Varying a minibinder against RuvA

The target was the Holliday junction branch migration complex subunit RuvA from Catonella, possibly a single domain of it.

Target sequence: MIASVKGKLEGVTTESVIIDVNGLGVEAIVPTTVINLLPKIDENIKLHTYLHVREDVMQLYGFLEKEDLDFFKLLITVNGIGPKAAIAILSSMPTDILTFAILSEDTKTIQKAQGIGAKTAKKLVLELKDKVGIIKTPQNTGSEIYDNAALTIGINSEIKDEAVQVLTALGYSQTEAVKAISTVEMYEEMTSEELVKLSLKNLM

Starting binder sequence: SVMEELVKAFEEFLENPTDKTLKEAVKKNIDYRLENMSGRQQYEQDKAVNMLFRAGYSLKEIIRILAEQFLRIVANQ

Predicted complex (target, then binder):
């Protein structure tokens, strides 16, 4: 229903943010990892959101990355895990660590989340082991009708910058990353994901 | 130390990649990450690893990449 909220950061609490959307203060409950990465007050922020509606309560949940929102949605499909528990899990560890724990059946790491006991952690692993780390169709944000020359140049620069950032986060030097990326022939629809994959073939 | 335990687990995994050595390497990597990485480093590595999963890399392949680069960095210090 509400897929995202974009505006100026108006306020922060211990568990939520308030975003000013042209005079409307929108509150979203967020993992503590989001709170630690916030811009300054009055700066622009965009959250991917999930609207939870109960009998007489509407609550918005917010995430910096679409993948965090997708993981939140996956977590709440597990019987016994509601939005509050899912926020606690995503506050305790990044989603790649959670994926590692699920795939390696490390229920003790999952239990580090507040309010998650051994029974719930085992159920989470059982139900989600076959659903995490699976190849997903890349999300197409849509190619808008636009002035191709100017926007295409900007998109390619952002794709390369993201690929460098990914490769350096994996432990490659910036020099190695830039060199590997430069050997890849870019094409119009190329994503940073594909650029990284082709660059890794040259590094590996 | 947590760092020394990770080095050992990564070396054992790279030398003999079995399900057992993989599971130990994963566990020690989680322990190291949660103790030693800043929130920004966690965020950046999280994005990178999730991209590799979307690109079709297996857990074993991802841990091999992380192990090789981590050990190379440690050796150069």
């Amino acid at each position: 229903m509400i897929a995202s909220v974009k505006g100026k950061l108006e306020g922060v609490t211990t568990e939520s943010v308030i975003i000013d959307v042209n005079g409307l203060g929108v509150e979203a409950i967020v993992p503590t990892t989001v709170i630690n990465l916030l811009p300054k007050i009055d700066e622009n922020i965009k959250l991917h959101t999930y609207l939870h509606v109960r009998e007489d309560v509407m609550q918005l949940y917010g995430f910096l990355e679409k993948e965090d929102l997708d993981f939140f949605k996956l977590l709440i499909t597990v019987n016994g895990i509601g939005p509050k528990a899912a926020i606690a899990i995503l506050s305790s560890m990044p989603t790649d660590i959670l994926t590692f724990a699920i795939l390696s059946e490390d229920t003790k790491t999952i239990q580090k989340a507040q309010g998650i006991g051994a029974k719930t952690a085992k159920k989470l692993v059982l139900e989600l082991k076959d659903k995490v780390g699976i190849i997903k169709t890349p999300q197409n944000t849509g190619s808008e009708i636009y002035d191709n020359a100017a926007l295409t140049i900007g998109i390619n620069s952002e794709i390369k910058d993201e690929a460098v950032q990914v490769l350096t986060a994996l432990g490659y030097s910036q020099t190695e990353a830039v060199k590997a990326i430069s050997t890849v022939e870019m094409y119009e629809e190329m994503t940073s994901e594909e650029l990284v994959k082709l660059s890794l073939k040259n590094l590996m | 130390s947590v760092m020394e335990e990770l080095v050992k687990a990564f070396e054992e995994f790279l030398e003999n990649p079995t399900d057992k050595t993989l599971k130990e390497a994963v566990k020690k990597n989680i322990d190291y990450r949660l103790e030693n990485m800043s929130g920004r480093q966690q965020y950046e590595q999280d994005k990178a690893v999730n991209m590799l999963f979307r690109a079709g890399y297996s857990l074993k392949e991802i841990i091999r990449i992380l192990a090789e680069q981590f050990l190379r960095i440690v050796a150069n210090q």

The structures were computed rather than measured, so every effect on binding should be read as a prediction.

We began with R64K, at a binder arginine that had no steady contact with the target. The mutation was predicted to be neutral. Lysine found no lasting partner either, probably because this position lay outside the working interface. The starting design remained the baseline.

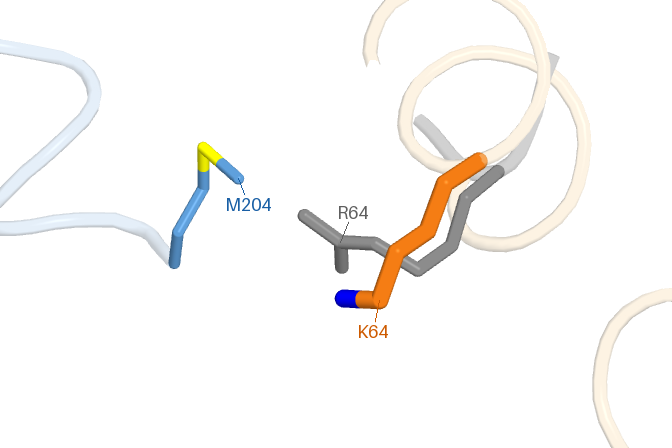
R64K near the target's Met204, with the old side chain gray, the new one orange and target residues blue. The close-ups each come from a single predicted structure, whose polar contacts are dashed; some don't hold up in repeat predictions, and the text doesn't count them.

Next came Q42N and Q45I, in the binder's third helix. Gln42 had rested on the target's Pro94, and Gln45 had hydrogen-bonded to the backbone of target Ala169. The pair was predicted to be beneficial and became the baseline. Asn42 stayed against the proline, Ile45 only grazed target Asp96 and Ala169, and binder Arg40 reached target Leu37. These contacts did not clearly explain the gain, and neither mutation could be credited alone.

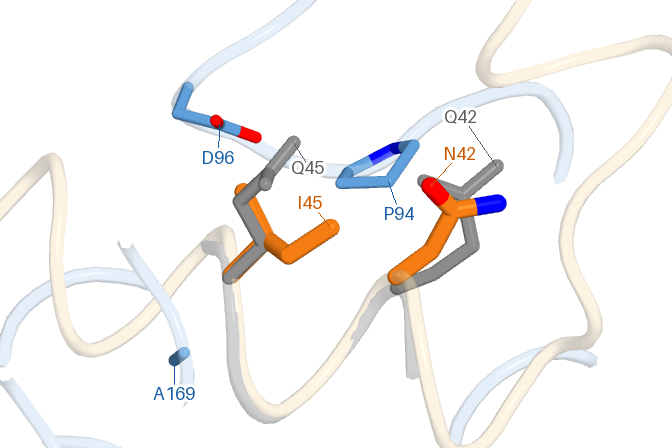
Q42N and Q45I with the target's Pro94, Asp96 and Ala169.

Y57F removed the hydroxyl from a binder loop tyrosine lying against the target's Lys197 and Leu200. The predicted effect was neutral, and the baseline stood. Phenylalanine kept the same neighbors, suggesting that the hydroxyl added little.

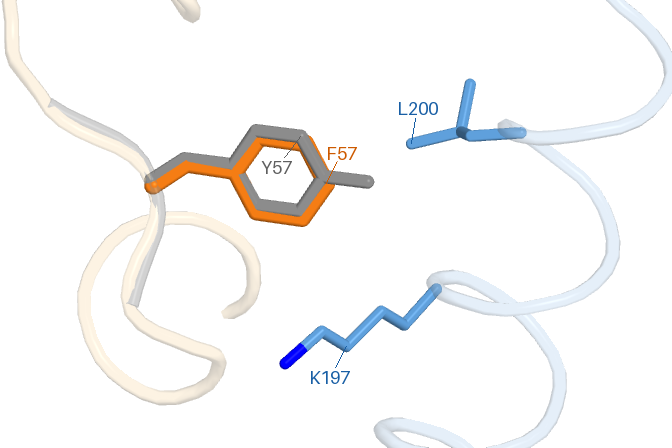
Y57F beside the target's Lys197 and Leu200.

Another variant changed that tyrosine with Y57R and added E44D, where the binder's glutamate had only brushed target Ala169. This was also predicted to be neutral and was set aside. Asp44 remained peripheral, while Arg57 merely skimmed target Leu200 and Met204. Apparently the ring itself was dispensable.

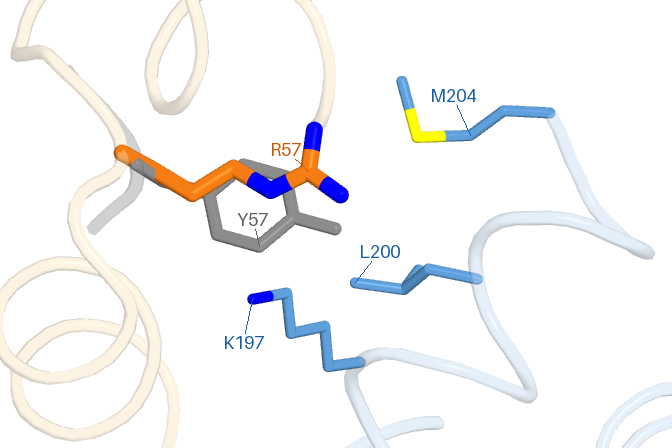
Y57R with the target's Lys197, Leu200 and Met204.

We then come to R54E, G56W and I63A. Binder Arg54 had formed salt bridges with target Glu67 and Glu193, Gly56 had sat in a loop without a steady partner, and Ile63 had leaned on target Phe100. The combination was predicted to be strongly deleterious and was dropped. No reliable pose emerged, so the cause was uncertain. Placing a glutamate between acidic residues could have caused repulsion, but a crowded loop or lost hydrophobic packing might also have contributed.

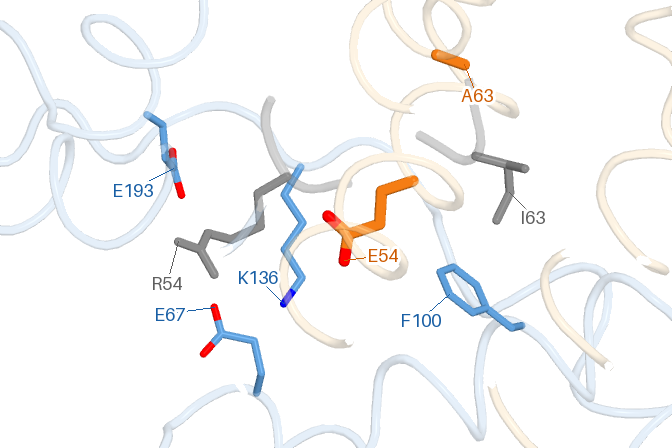
R54E and I63A, overlaid on the earlier design's pose, with the target's Glu67, Phe100, Lys136 and Glu193.

Y43N and A55L were tried together. Binder Tyr43 had touched target Leu37 and hydrogen-bonded to Glu65, while Ala55 had bonded through its backbone to target Lys197. The prediction was neutral, leaving the baseline in place. Asn43 kept only the leucine contact, and Leu55 settled against target Glu193 and Lys197. New packing may have offset the lost hydrogen bonds.

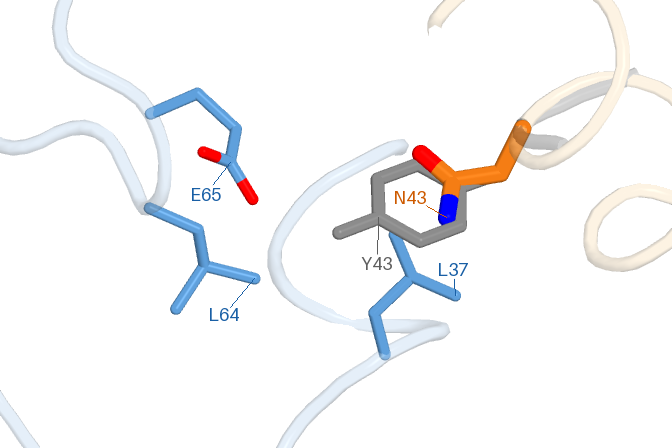
Y43N with the target's Leu37, Leu64 and Glu65.

L59Q put a polar side chain in the binder's fourth helix, where leucine had met target Phe100 and Leu103. It was predicted to be neutral and was not adopted. Glutamine lay against the same residues, so its methylene groups probably supplied enough nonpolar surface.

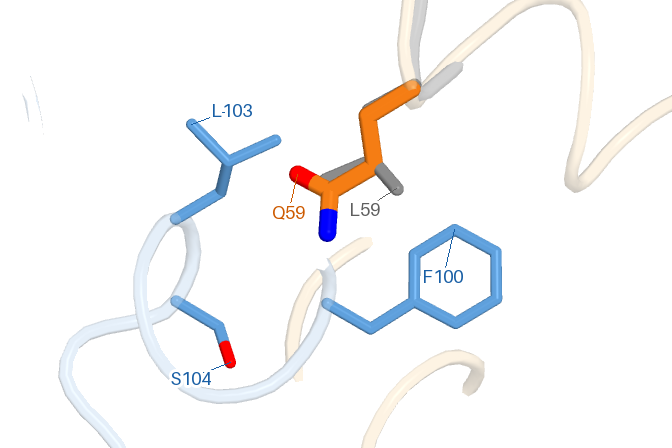
L59Q with the target's Phe100, Leu103 and Ser104.

The following variant combined A48L, R54V and L59Y. Binder Ala48 had nestled against target Val166 and Leu170, Arg54 had bridged the target's glutamates, and Leu59 had touched target Phe100 and Leu103. A strongly deleterious effect was predicted, so the baseline held. Leu48 and Tyr59 kept their neighbors, but Val54 could form no salt bridges, and binder Asn50 lost its hydrogen bond to target Thr95. The missing charge was a plausible cause, though not an isolated one.

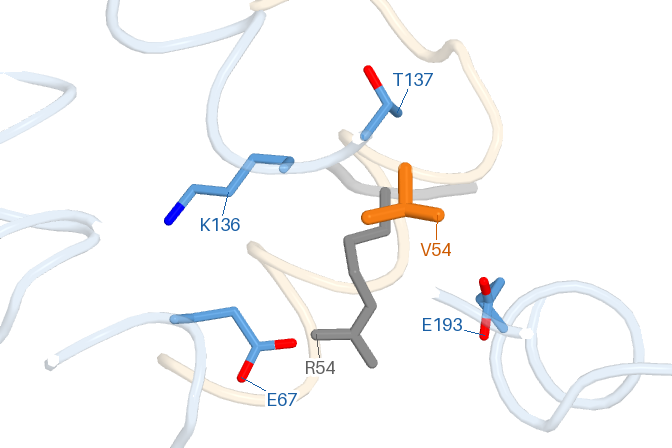
R54V among the target's Glu67, Lys136, Thr137 and Glu193.

In the variant with I45L and L66T, the binder's old Ile45 had grazed target Asp96 and Ala169, and Leu66 had packed against target Phe100 and Leu170. The pair was neutral in the prediction and was not kept. Leu45 made only glancing contacts, and Thr66 had no steady ones, which suggested that Leu66 was not an essential anchor.

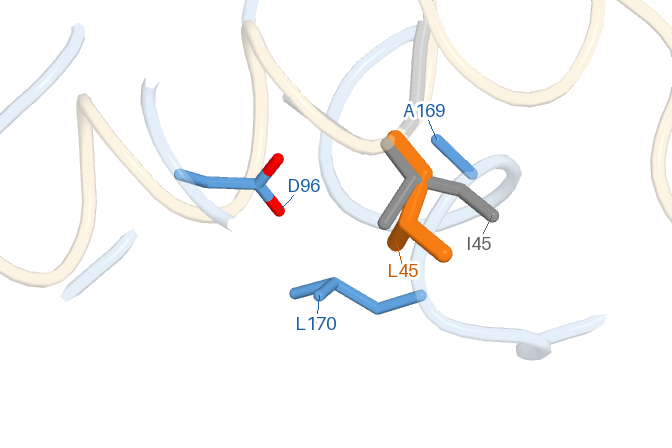
I45L near the target's Asp96, Ala169 and Leu170.

A48L returned alongside D31N. Binder Ala48 had faced target Val166 and Leu170, and Asp31 had scarcely reached target Lys112. This variant was predicted to be neutral, and the baseline was unchanged. Asn31 had no stable partner. Leu48 kept the alanine's contacts, but binder Leu52 and Leu66 lost theirs with target Leu170, so the added bulk perhaps just redistributed the packing. It also seemed unlikely that A48L alone had caused the previous setback.

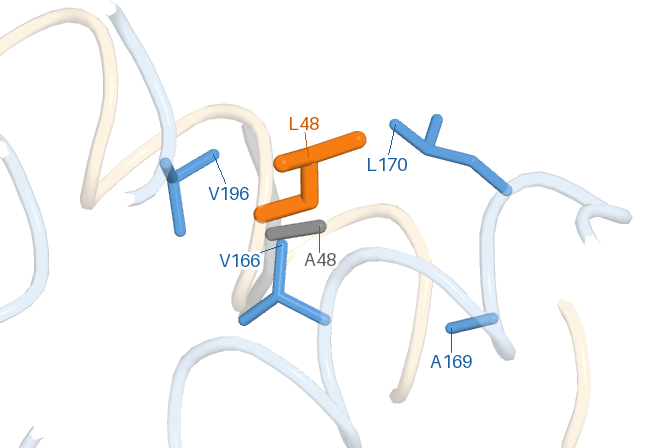
A48L with the target's Val166, Ala169, Leu170 and Val196.

D46H, F53S and R54K all fell in the binder's third helix. Asp46 had hydrogen-bonded to target Thr95 and the backbone there, close to the like charges of target Asp68 and Asp96. Phe53 had packed among target Thr99, Phe100, Leu103 and Gly133, and Arg54 had paired with the target's glutamates. Together the mutations were predicted to be strongly deleterious and were discarded. His46 bonded to target Asp68 and Thr95, and Lys54 preserved the salt bridges, but Ser53 made no steady contact. Losing the aromatic ring was therefore the leading suspect.

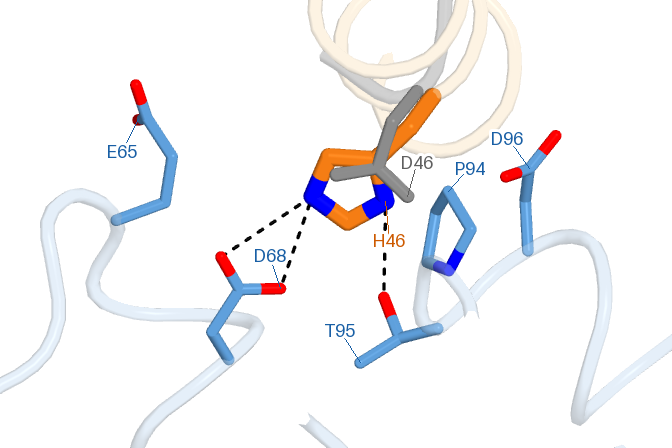
D46H with the target's Glu65, Asp68, Pro94, Thr95 and Asp96.

R33L was then paired with F53V. Binder Arg33 had formed a salt bridge with target Asp96 and lain along Ile97, while Phe53 had occupied the patch around target Phe100. The predicted effect was strongly deleterious, and the baseline stayed. The complex could not be modeled with confidence, so the lost charge, the smaller hydrophobic side chain or both might have been responsible.

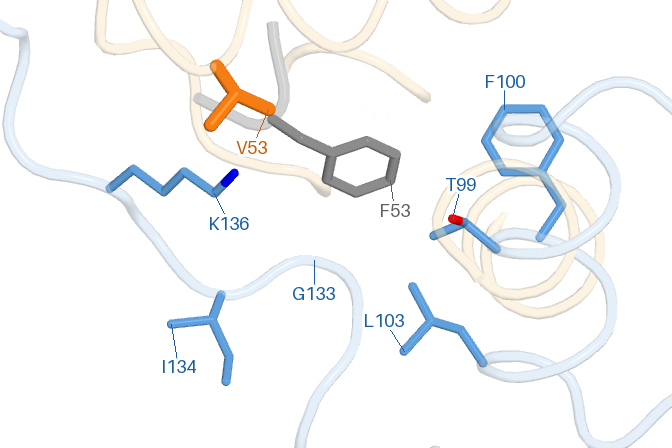
F53V, superimposed on the earlier design's pose, with target residues including Thr99, Phe100, Leu103 and Gly133.

D46S, on its own, replaced the binder aspartate that had bonded to target Thr95 while sitting near target Asp68 and Asp96. This mutation was predicted to be beneficial and entered the baseline. Serine hydrogen-bonded to Thr95 and to both the side chain and backbone of Asp96. It likely relieved charge repulsion while preserving the polar contacts.

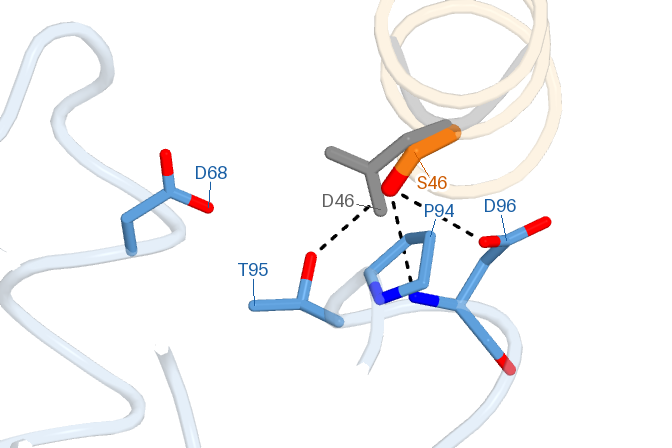
D46S with the target's Asp68, Pro94, Thr95 and Asp96.

On this baseline, L59Q was combined with I73K. Binder Leu59 had met target Phe100 and Leu103, and Ile73 had rested on target Gly171. The outcome was predicted to be neutral, and the pair was left out. Lys73 stayed on the glycine, while Gln59 added hydrogen bonds to target Ser104 and the Phe100 backbone. Those bonds may only have repaid the cost of stripping water from an amide.

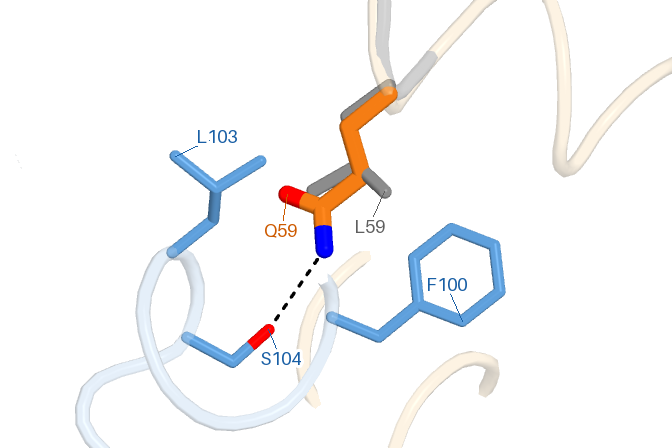
L59Q, made together with I73K, beside the target's Phe100, Leu103 and Ser104.

The same L59Q and I73K were then joined by N29Y, in the binder's second helix, where asparagine had hardly touched target Phe100. This variant was predicted to be beneficial, and all three mutations passed into the baseline. Gln59 and Lys73 behaved as before, while Tyr29 packed against target Ile97 and Phe100. Since the pair alone had been neutral, the gain pointed to the tyrosine, whose ring probably covered more of this hydrophobic surface.

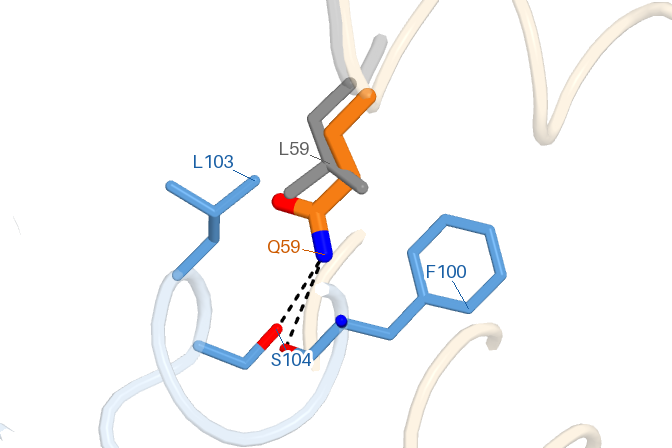
L59Q, made together with N29Y and I73K, beside the target's Phe100, Leu103 and Ser104.

N50T and F53L altered the binder asparagine that had bonded to target Thr95 and the phenylalanine seated among target Thr99, Phe100, Leu103 and Gly133. The pair was predicted to be deleterious and was rejected. Thr50 traded the hydrogen bond for contact with target Glu67, and Leu53 reached only Thr99. Either loss could have mattered, although the result fitted the other variants lacking Phe53.

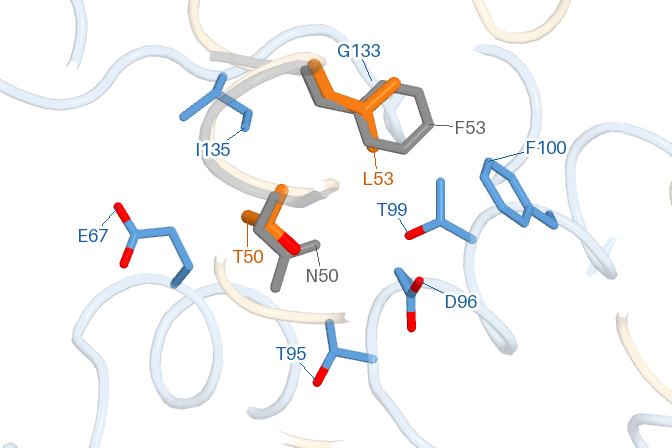
N50T and F53L with target residues including Glu67, Thr95, Thr99, Phe100 and Gly133.

A48K introduced a charge where the binder's alanine had touched target Val166 and Leu170. The mutation was predicted to be neutral, so the baseline was retained. Lysine made no steady contact, and the pose shifted, costing binder Ser46 its bonds to target Thr95 and the Asp96 backbone. The contacts did not explain why this was tolerated.

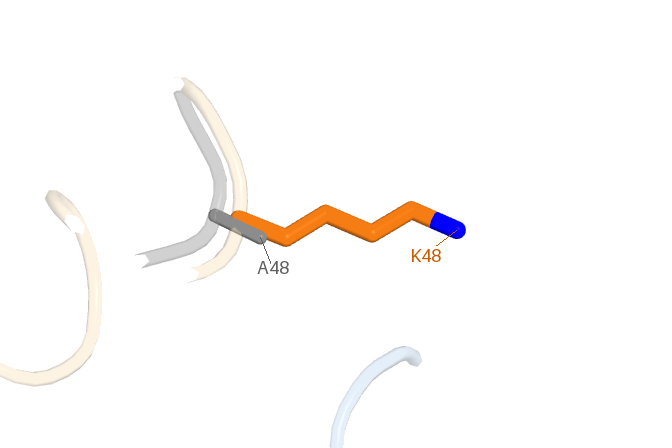
A48K, with the old binder overlaid on the new pose and no target residue close enough to draw.

The best design overall carried N29Y, Q42N, Q45I, D46S, L59Q and I73K. It was predicted to be far better than the start, with a confidently modeled interface.

Final binder sequence: SVMEELVKAFEEFLENPTDKTLKEAVKKYIDYRLENMSGRQNYEISKAVNMLFRAGYSQKEIIRILAEQFLRKVANQ

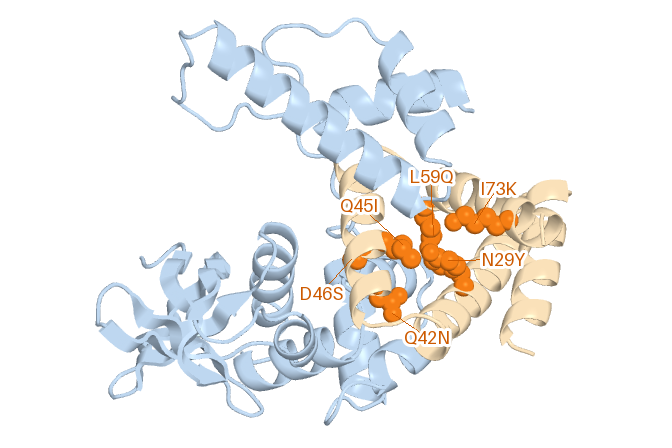
The final complex, with the target pale blue, the binder pale orange and the changed side chains as orange spheres.

What did the predictions favor against RuvA? They favored hydrophobic coverage around the target's Ile97, Phe100 and Leu103, supplied by binder Val26, Ile30, Val49, Ile62 and Ile63 and by aromatic rings at 29 and 53. Every variant that shrank Phe53 fared worse, although each also carried other mutations. Binder Ala48, Met51 and Leu52 covered another nonpolar patch, around target Val166 and Leu170, where enlarging position 48 brought no gain.

Near the target's Thr95 and Asp96, the predictions preferred a small, uncharged hydrogen-bonding residue at binder position 46, and the best design kept Asn50 and Arg33 there. It also kept Arg54 between target Glu67 and Glu193, though that arginine was never tested alone. Binder Asn42 and Ile45 were favored as a pair, while positions 57, 59, 64 and 73 tolerated the modest or polar replacements described in the neutral variants. The things to avoid, on these predictions, were acidic side chains facing the target's acidic residues, loss of the positive charge at 54, and a smaller side chain at 53.